# Side-chain replacements in a nanobody directed at phosphinothricin N-acetyltransferase

The target was phosphinothricin N-acetyltransferase from the Terrabacteria group: METAVEIRMASLADAEEILKIYTPYVTDTAISFEYGVPSLEEFAGRIGRTLEKYPYLAAVEDGRIAGYAYASPFKERAAYGRAVETTVYLRQDCRGRGIGKIIYTALEEVLRKQNILNLNACIGYTDTPDGHLTNASERFHGRMGYKLVGHFTKCGYKFGRWYDMIWMEKLIGEHKKNPEPVISVTKLGDLSGILK

The starting nanobody, numbered sequentially rather than by an antibody scheme, was: EVQLVESGGGLVQPGGSLRLSCAASGFTFSFYRMSWVRQAPGKGLEWVAVIGFTGYLTDYVDSVKGRFTISRDNAKKSLYLQMNSLRAEDTAVYYCARYRYNAYRLGLESIGVRGQGTLVTVSS

Folding the sequences together gives this model.
């Protein structure tokens, strides 16, 4: 693809376009364990809450959003504050062109500037791929440097089948005795080297 | 056309209160973080406060914390600044401001639109 992919911060104006990317993952796959597509209002609320402290990024190609990625708290208790869960979805016709690597790399660089140390991905998994789930996300996260740290057997039910869930982890900084405080995304300095 | 129209300024004695209002039009108000900024006579523009999309997240410059309260009403497309315990150094033109839709830093550098302002004079 000769057209450059631009990575920028998402906004609530993007919610409808991003929800259209998410919708088939809910209705047609076990990649999302949600049963029902959230309303636009609820989905915009999710984006807005994330943006209070964490990056929510959009990958834009030819004026359209090709994919999105964001971080959320790993757990709510304060001691977990330097760990996040990372999430990525691509518009299905944009897969297999390296866009996931581009946006996840940008996400990781923003999180490093926030003094985040641990990235965790929650991934649907199955030993018996079907029309609703393959292990492509597990392989993608492996290529991004994540490592398997947990496997939960048959903990998700969808489409009349039981699916596993795995956790994969990537460490992106040093766990010093006196770690730096986490910096909200809204208080970071200039990100023009990472984002448009 | 995007418009931000401020009102509520005036002359007030030290220790007094004022409430500023901003009427927004020409854009989807709830999609934007909003700010109040001010310019004292002979000085540059100073960031005062920010409010997030729903009104949950707020932040203030240190000199006004505990005295000023930013709020918004998305149904009325309105932004507010309640100013209590006013001091002479609060004398300024106050501007309603909208951040760029994709802003990530919430200082002056991310302001995309501001109104014409409303003058607040704190004088005995």
């Amino acid at each position: 693809m000769e057209t450059a992919v631009e990575i920028r911060m998402a906004s609530l104006a993007d919610a409808e376009e991003i929800l259209k990317i998410y919708t088939p993952y809910v209705t047609d796959t076990a990649i999302s364990f949600e049963y029902g597509v959230p309303s636009l209002e609820e989905f915009a609320g999710r984006i807005g809450r994330t943006l209070e402290k964490y990056p929510y990024l959009a990958a834009v190609e030819d004026g359209r959003i090709a994919g999105y990625a964001y971080a959320s708290p790993f757990k709510e208790r304060a001691a977990y504050g330097r760990a996040v869960e990372t999430t990525v979805y691509l518009r299905q016709d944009c897969r297999g062109r390296g866009i996931g690597k581009i946006i996840y790399t940008a996400l990781e660089e923003v999180l490093r500037k926030q003094n985040i140390l641990n990235l965790n991905a929650c991934i649907g998994y199955t030993d018996t791929p079907d029309g609703h789930l393959t292990n492509a996300s597990e392989r993608f996260h492996g290529r991004m440097g994540y490592k398997l740290v947990g496997h939960f057997t048959k903990c998700g039910y969808k489409f009349g089948r039981w699916y596993d869930m795995i956790w994969m982890e990537k460490l992106i900084g040093e766990h010093k005795k006196n770690p730096e405080p986490v910096i909200s995304v809204t208080k970071l300095g200039d990100l023009s080297g990472i984002l448009k | 056309e995007v418009q931000l129209v401020e009102s509520g300024g005036g002359l007030v004695q030290p220790g007094g209160s004022l409430r500023l209002s901003c009427a927004a039009s020409g854009f989807t108000f709830s999609f934007y973080r909003m700010s109040w900024v001010r310019q004292a006579p002979g000085k540059g523009l100073e960031w005062v406060a920010v409010i997030g999309f729903t009104g949950y997240l707020t932040d203030y410059v240190d000199s006004v914390k505990g005295r000023f309260t930013i709020s918004r009403d998305n149904a009325k497309k309105s932004l507010y600044l309640q100013m209590n315990s006013l001091r002479a150094e609060d004398t300024a033109v106050y501007y309603c401001a909208r951040y760029r839709y994709n802003a990530y830093r919430l200082g002056l550098e991310s302001i995309g639109v501001r109104g014409q302002g409303t003058l607040v004079t704190v004088s005995s």

All structures and effects on binding described here were computed, and none was tested by experiment.

1. With histidine in place of Arg33 in CDR1, the binder was predicted to grip the target far less tightly than the starting design. Arginine had formed a hydrogen bond to the backbone of target Leu51, whereas the variant could not be placed reliably on the target. The shorter, mostly neutral histidine may have lacked the necessary reach or charge. The starting design was kept.

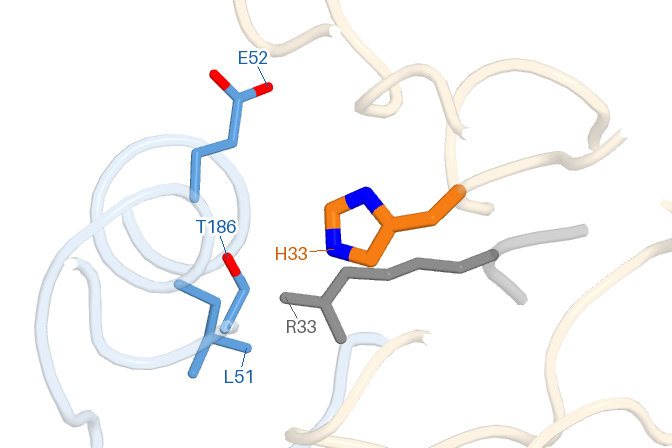
Histidine (orange) in place of binder Arg33 (gray), with target Leu51, Glu52 and Thr186 (blue). In every panel, a dashed line is a polar contact in that particular model; only those that persist from model to model count as bonds in the text.

2. Histidine in place of Leu57 in CDR2, with lysine in place of Arg105 in CDR3, was predicted to reduce affinity sharply relative to the starting design. The leucine had rested against target Glu52, and the arginine along target Leu188, Gly189 and Asp190. No dependable binding geometry emerged, and the pair was dropped with neither replacement singled out.

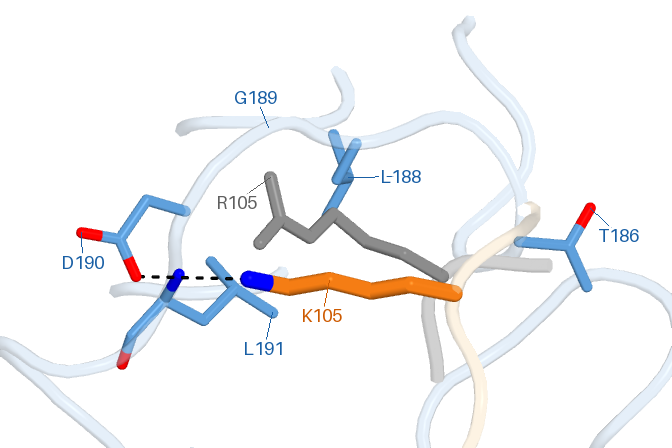
Lysine in place of binder Arg105, beside target Leu188, Gly189 and Asp190.

3. Methionine in place of Phe31 in CDR1 and tryptophan in place of Tyr101 in CDR3 together appeared highly detrimental to modelled binding. The original rings had met neighboring target residues, Phe31 covering Leu12 and Ala13, and Tyr101 lying against Ser11. The variant's placement was uncertain, leaving open whether losing one ring or enlarging the other mattered more. Neither was retained.

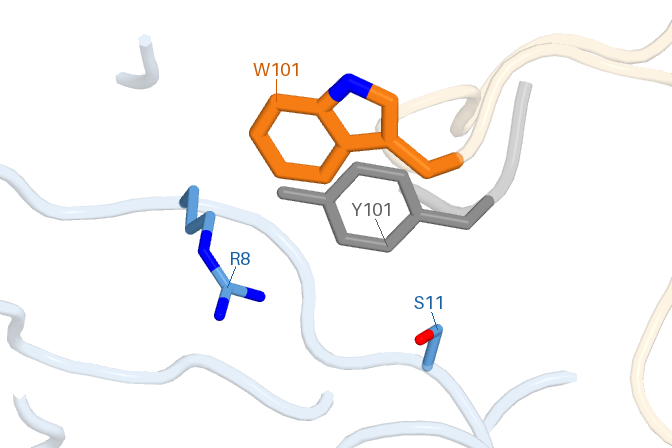
Tryptophan in place of binder Tyr101, overlaid on the earlier pose, with target Arg8 and Ser11.

4. The binder with valine in place of Arg33 and tryptophan in place of Tyr104 was a much weaker predicted hit than the starting design. In CDR3, Tyr104 had nestled among target Met9, Leu191 and Leu195 and hydrogen-bonded to the Leu191 backbone. Tryptophan lacks that hydroxyl, and valine cannot reproduce the arginine's bond to target Leu51. Either loss may have contributed, but the variant gave no trustworthy complex and was set aside.

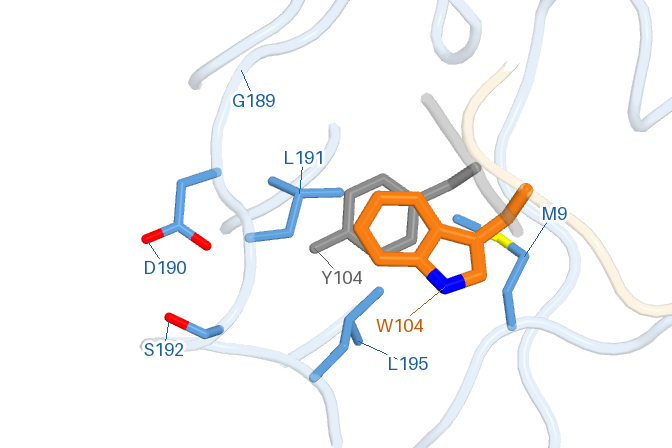
Tryptophan in place of binder Tyr104, near target Met9, Leu191 and Leu195.

5. For tyrosine in place of Phe31 and tyrosine in place of Gly52, the computed change in binding was an increase over the starting design. Binder Tyr31 kept the contacts with target Leu12 and Ala13. In CDR2, where glycine had made no lasting contact, Tyr52 lay against target Glu52 and hydrogen-bonded to target Thr186. Elsewhere, binder Tyr101 reached target Arg8, while binder Arg33 lost its bond to target Leu51. Filling unused space at position 52 was a plausible source of the gain, although the two replacements were not separated. Both were carried forward.

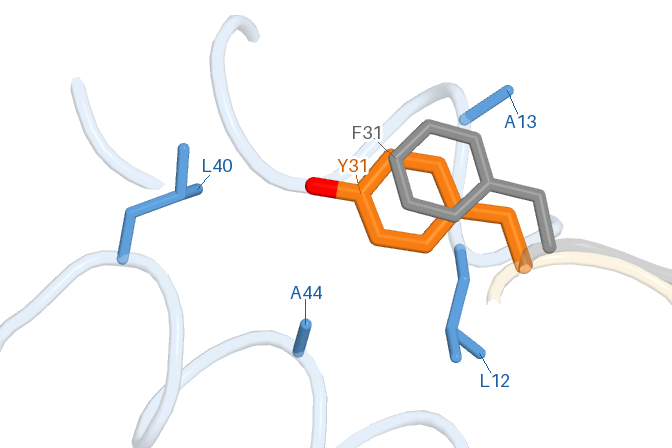
Tyrosine in place of binder Phe31, with target Leu12, Ala13, Leu40 and Ala44.

6. With lysine in place of Arg33, the binder was expected to hold the target far less tightly than the best design so far. The arginine by then only grazed target Leu51 and Thr186, yet the lysine variant had no convincing bound arrangement. Those faint contacts did not explain the loss, though the result suggested that positive charge alone was insufficient. Arginine stayed.

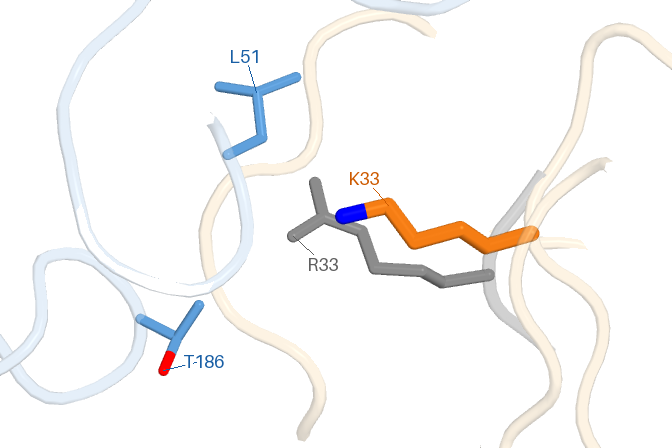
Lysine in place of binder Arg33, beside target Leu51 and Thr186.

7. Glycine in place of Asn102 in CDR3 was predicted to lower affinity greatly compared with the best design so far. The asparagine had merely brushed target Arg8, Met9 and Lys196, and the variant could not be positioned with confidence. Glycine might have loosened the loop, but the contacts themselves offered no explanation. The replacement was discarded.

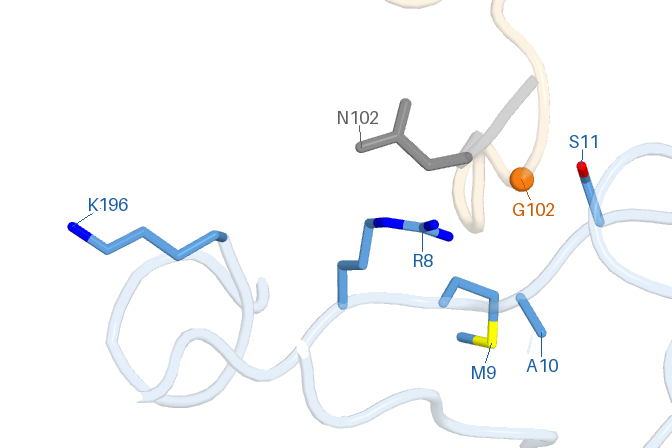
Glycine in place of binder Asn102, overlaid on the earlier pose, with target Arg8, Met9 and Lys196.

8. Phenylalanine in place of Tyr52 and glutamate in place of Tyr101 together appeared beneficial to predicted binding. Binder Phe52 gave up the hydrogen bond to target Thr186 but pressed against both that residue and target Glu52. Binder Glu101 lost the contact with target Arg8, stayed against Ser11, hydrogen-bonded to it and reached Ala13. Its neighbor Asn102 gained hydrogen bonds to target Ser11 and the backbone of target Met9. This polar network may have outweighed the glutamate's proximity to the similarly charged target Asp14, although neither replacement could be credited alone. The pair entered the best design so far.

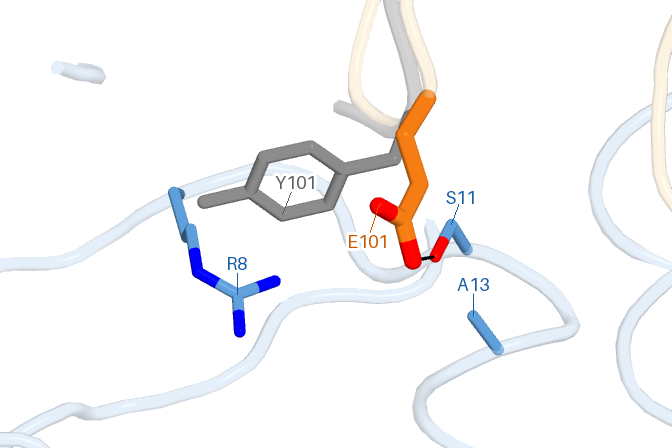
Glutamate in place of binder Tyr101, with target Arg8, Ser11 and Ala13.

9. Aspartate in place of Arg33 gave a far weaker predicted hit than the best design so far. A short, acidic side chain succeeded a long, basic one, and no reliable complex resulted. Arginine's marginal contacts with target Leu51 and Thr186 again failed to account for so large an effect. Aspartate was not adopted.

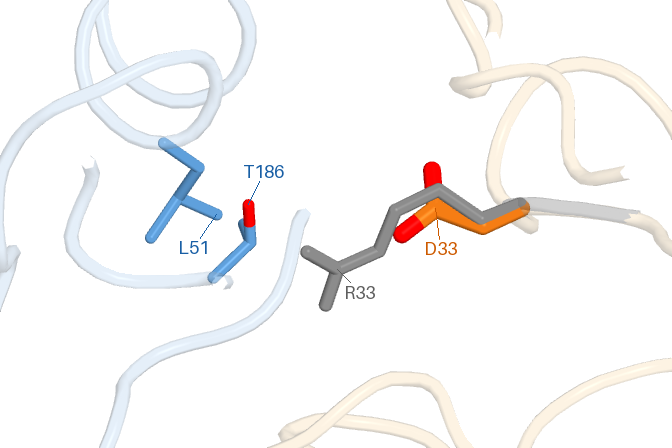
Aspartate in place of binder Arg33, overlaid on the earlier pose, with target Leu51 and Thr186.

10. For tyrosine in place of Ser30 in CDR1 and valine in place of Asn102, the computed change in binding was a large decrease. The serine had scarcely reached target Leu12, but the asparagine had leaned on target Arg8 and hydrogen-bonded to target Met9 and Ser11. Valine's nonpolar side chain cannot form such bonds, a possible cause that the uncertain placement and the accompanying tyrosine left unproven. Both were dropped.

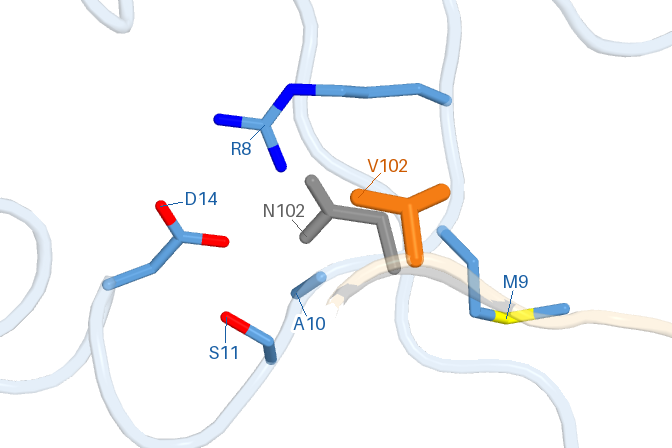
Valine in place of binder Asn102, overlaid on the earlier pose, with target Arg8, Met9 and Ser11.

11. The form with arginine in place of Ser30 and lysine in place of Arg105 was modelled as gripping much less tightly than the best design so far. Binder Arg30, like serine, hardly touched target Leu12. Arg105 had lain against target Gly189 and Asp190, whereas lysine only skimmed these and target Thr186 and Leu188. Arginine's broad, flat guanidinium group may have suited this loop better, though the pairing prevented firm attribution. Neither replacement was kept.

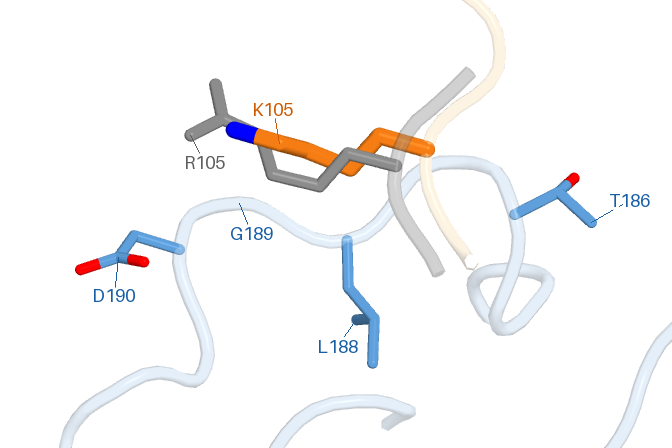
Lysine in place of binder Arg105, with target Thr186, Leu188, Gly189 and Asp190.

12. Glutamate in place of Tyr31, with lysine in place of Tyr104, was predicted to cut affinity severely relative to the best design so far. Binder Tyr31 had covered target Leu12 and Ala13, while Tyr104 had contacted target Met9 and Leu191 and, in this design, hydrogen-bonded to target Asp190. Charged groups probably suited these largely nonpolar patches poorly, but no credible complex was available to show it. Both tyrosines remained.

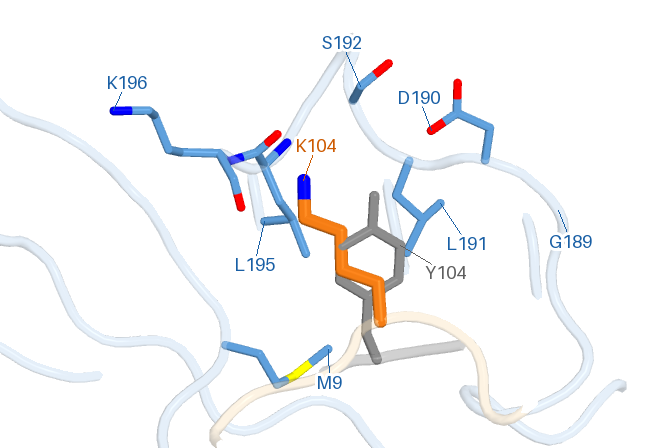
Lysine in place of binder Tyr104, overlaid on the earlier pose, with target Met9, Asp190 and Leu191.

13. Threonine in place of Arg33, combined with tyrosine in place of Phe52, appeared very harmful to computed binding. The arginine had lightly touched target Leu51 and Thr186, and the phenylalanine had sat against target Glu52 and Thr186. The variant's own contacts could not be established. Because tyrosine had been tolerated at binder position 52 in round 5, suspicion fell more on threonine. The pair was rejected.

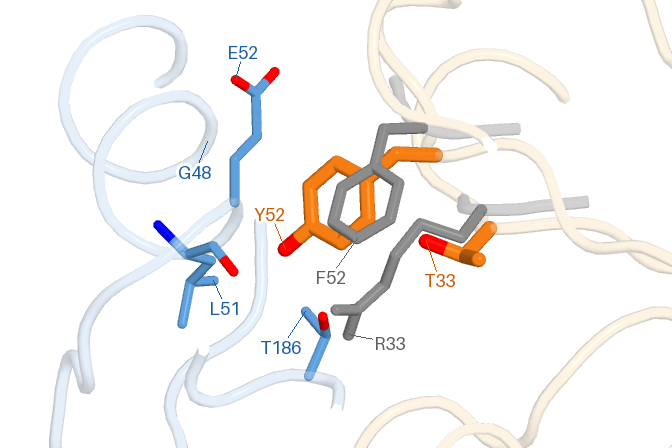
Tyrosine in place of binder Phe52 and threonine in place of binder Arg33, with target Leu51, Glu52 and Thr186.

14. With threonine in place of Tyr104, the binder was a far weaker predicted candidate than the best design so far. No well-defined complex was obtained. Threonine retains a hydroxyl but was presumably too short to span target Met9 and Leu191 or to reach target Asp190 as the tyrosine had. This lone replacement pointed to the importance of Tyr104, which was retained.

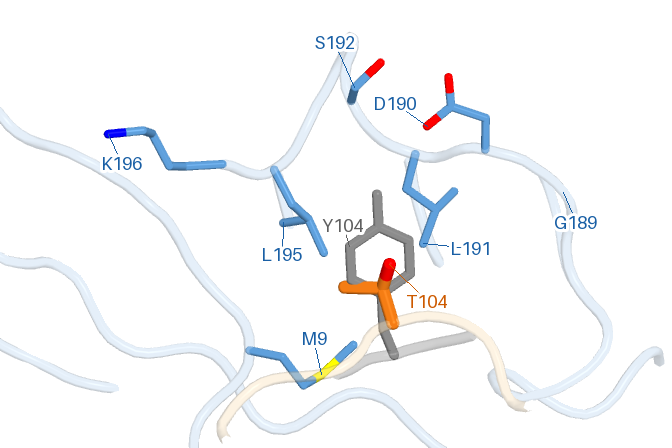
Threonine in place of binder Tyr104, overlaid on the earlier pose, with target Met9, Asp190 and Leu191.

15. For phenylalanine in place of Thr54 in CDR2, the computed change in binding was a large increase. Threonine had made no persistent contact, whereas the ring settled on a target helix at Gly45, Gly48 and Arg49. Glycines leave a helix surface exposed, and a flat aromatic group probably fitted that space well. In addition, binder Arg33 regained its bond to the backbone of target Leu51, and binder Tyr56 met and hydrogen-bonded to target Glu52. Binder Glu101 lost its packing against target Ser11 but kept the hydrogen bond. This variant became the best design so far.

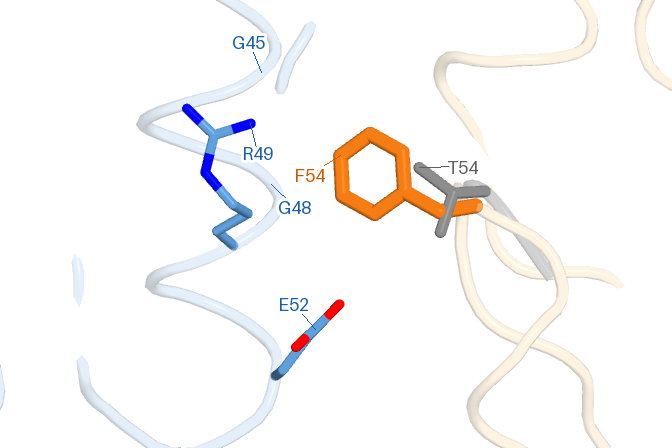
Phenylalanine in place of binder Thr54, with target Gly45, Gly48, Arg49 and Glu52.

16. With glycine in place of both Phe52 and Asn102, the binder was predicted to grip less tightly than the best design so far. Binder Gly52 lost the contacts with target Glu52 and Thr186. Gly102 exchanged packing against target Arg8 and hydrogen bonds to Met9 and Ser11 for glancing contacts along that segment. Binder Glu101 also lost its bond to target Ser11. Its separation from target Asp14, and a new contact between binder Phe54 and target Glu52, apparently did not compensate. Neither glycine was kept.

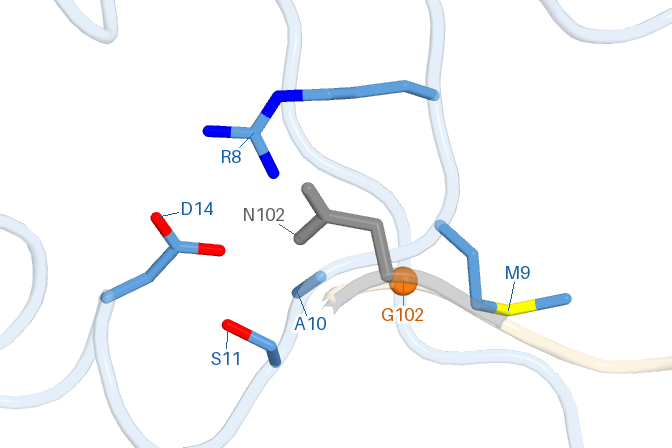
Glycine in place of binder Asn102, near target Arg8, Met9, Ala10 and Ser11.

17. Threonine in place of Phe54, with phenylalanine in place of Tyr104, was expected to reduce affinity steeply compared with the best design so far. The first removed the ring lying over target Gly45, Gly48 and Arg49, and the second removed the hydroxyl available to the backbone of target Leu191. The variant found no secure placement and was abandoned. Since it also reversed round 15, the hydroxyl's own contribution remained unknown.

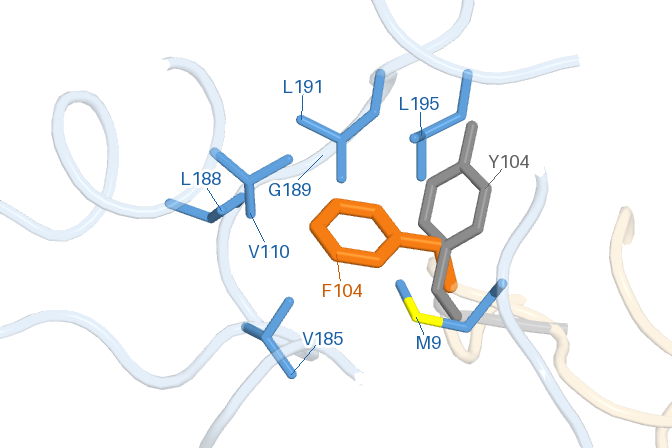
Phenylalanine in place of binder Tyr104, overlaid on the earlier pose, with target Met9, Leu191 and Leu195.

18. Methionine in place of Phe52 appeared strongly detrimental to predicted binding. It still touched target Glu52 but no longer target Thr186, and binder Tyr56 lost both its packing and its hydrogen bond with target Glu52. A rigid ring may have organized this part of CDR2 better than a flexible chain. Losing the Thr186 contact was unlikely to be the whole cause, since the glycine variant of round 16 also lacked it and suffered less. Phenylalanine was kept.

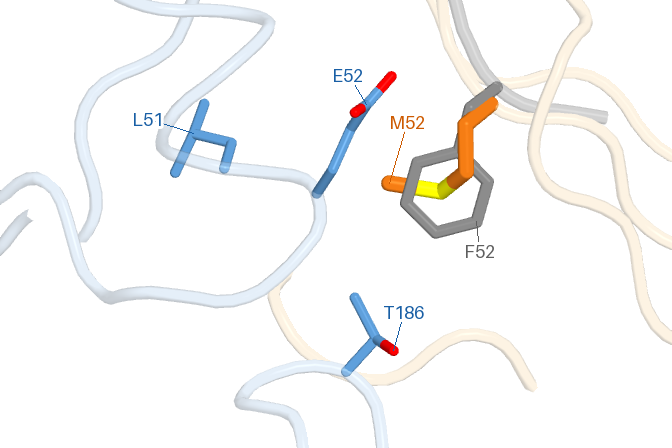
Methionine in place of binder Phe52, with target Leu51, Glu52 and Thr186.

The best design overall came from round 15 and differed from the start by Tyr31, Phe52, Phe54 and Glu101. Its interface was modelled with confidence, and its predicted binding was far better than that of the starting design.

Its sequence was: EVQLVESGGGLVQPGGSLRLSCAASGFTFSYYRMSWVRQAPGKGLEWVAVIFFFGYLTDYVDSVKGRFTISRDNAKKSLYLQMNSLRAEDTAVYYCARYRENAYRLGLESIGVRGQGTLVTVSS

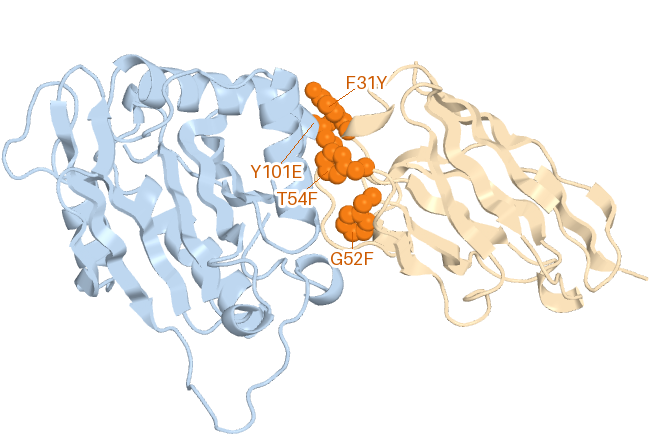
The whole final complex, with the target pale blue, the binder pale orange and side chains differing from the start as orange spheres.

Taken together, the predictions favored an aromatic CDR2 against the target helix running from Ala44 to Glu52. The clearest gain came from binder Phe54 over the helix's glycines. Beside it, Phe52 bridged target Glu52 and Thr186, Phe53 met target Leu12, Gly48 and Leu51, and Tyr56 and Leu57 lay against target Glu52. Binder Asp59 formed a salt bridge with target Lys187, although, like Phe53 and Tyr56, it was never varied. In CDR1, the favored design placed a ring at position 31 over target Leu12, Ala13 and Ala44, and arginine at 33 beside the backbone of target Leu51.

In CDR3, the predictions favored hydrogen-bonding side chains at positions 101 and 102 facing target Met9 and Ser11, tyrosine at 104 in the nonpolar patch around target Leu191 and, on evidence from paired replacements only, arginine at 105 along target Gly189 and Asp190. They argued against replacing binder Arg33, even with lysine, and against methionine at 52, glycine at 102 and threonine at 104. Placing charged side chains at 31 and 104 together was likewise disfavored.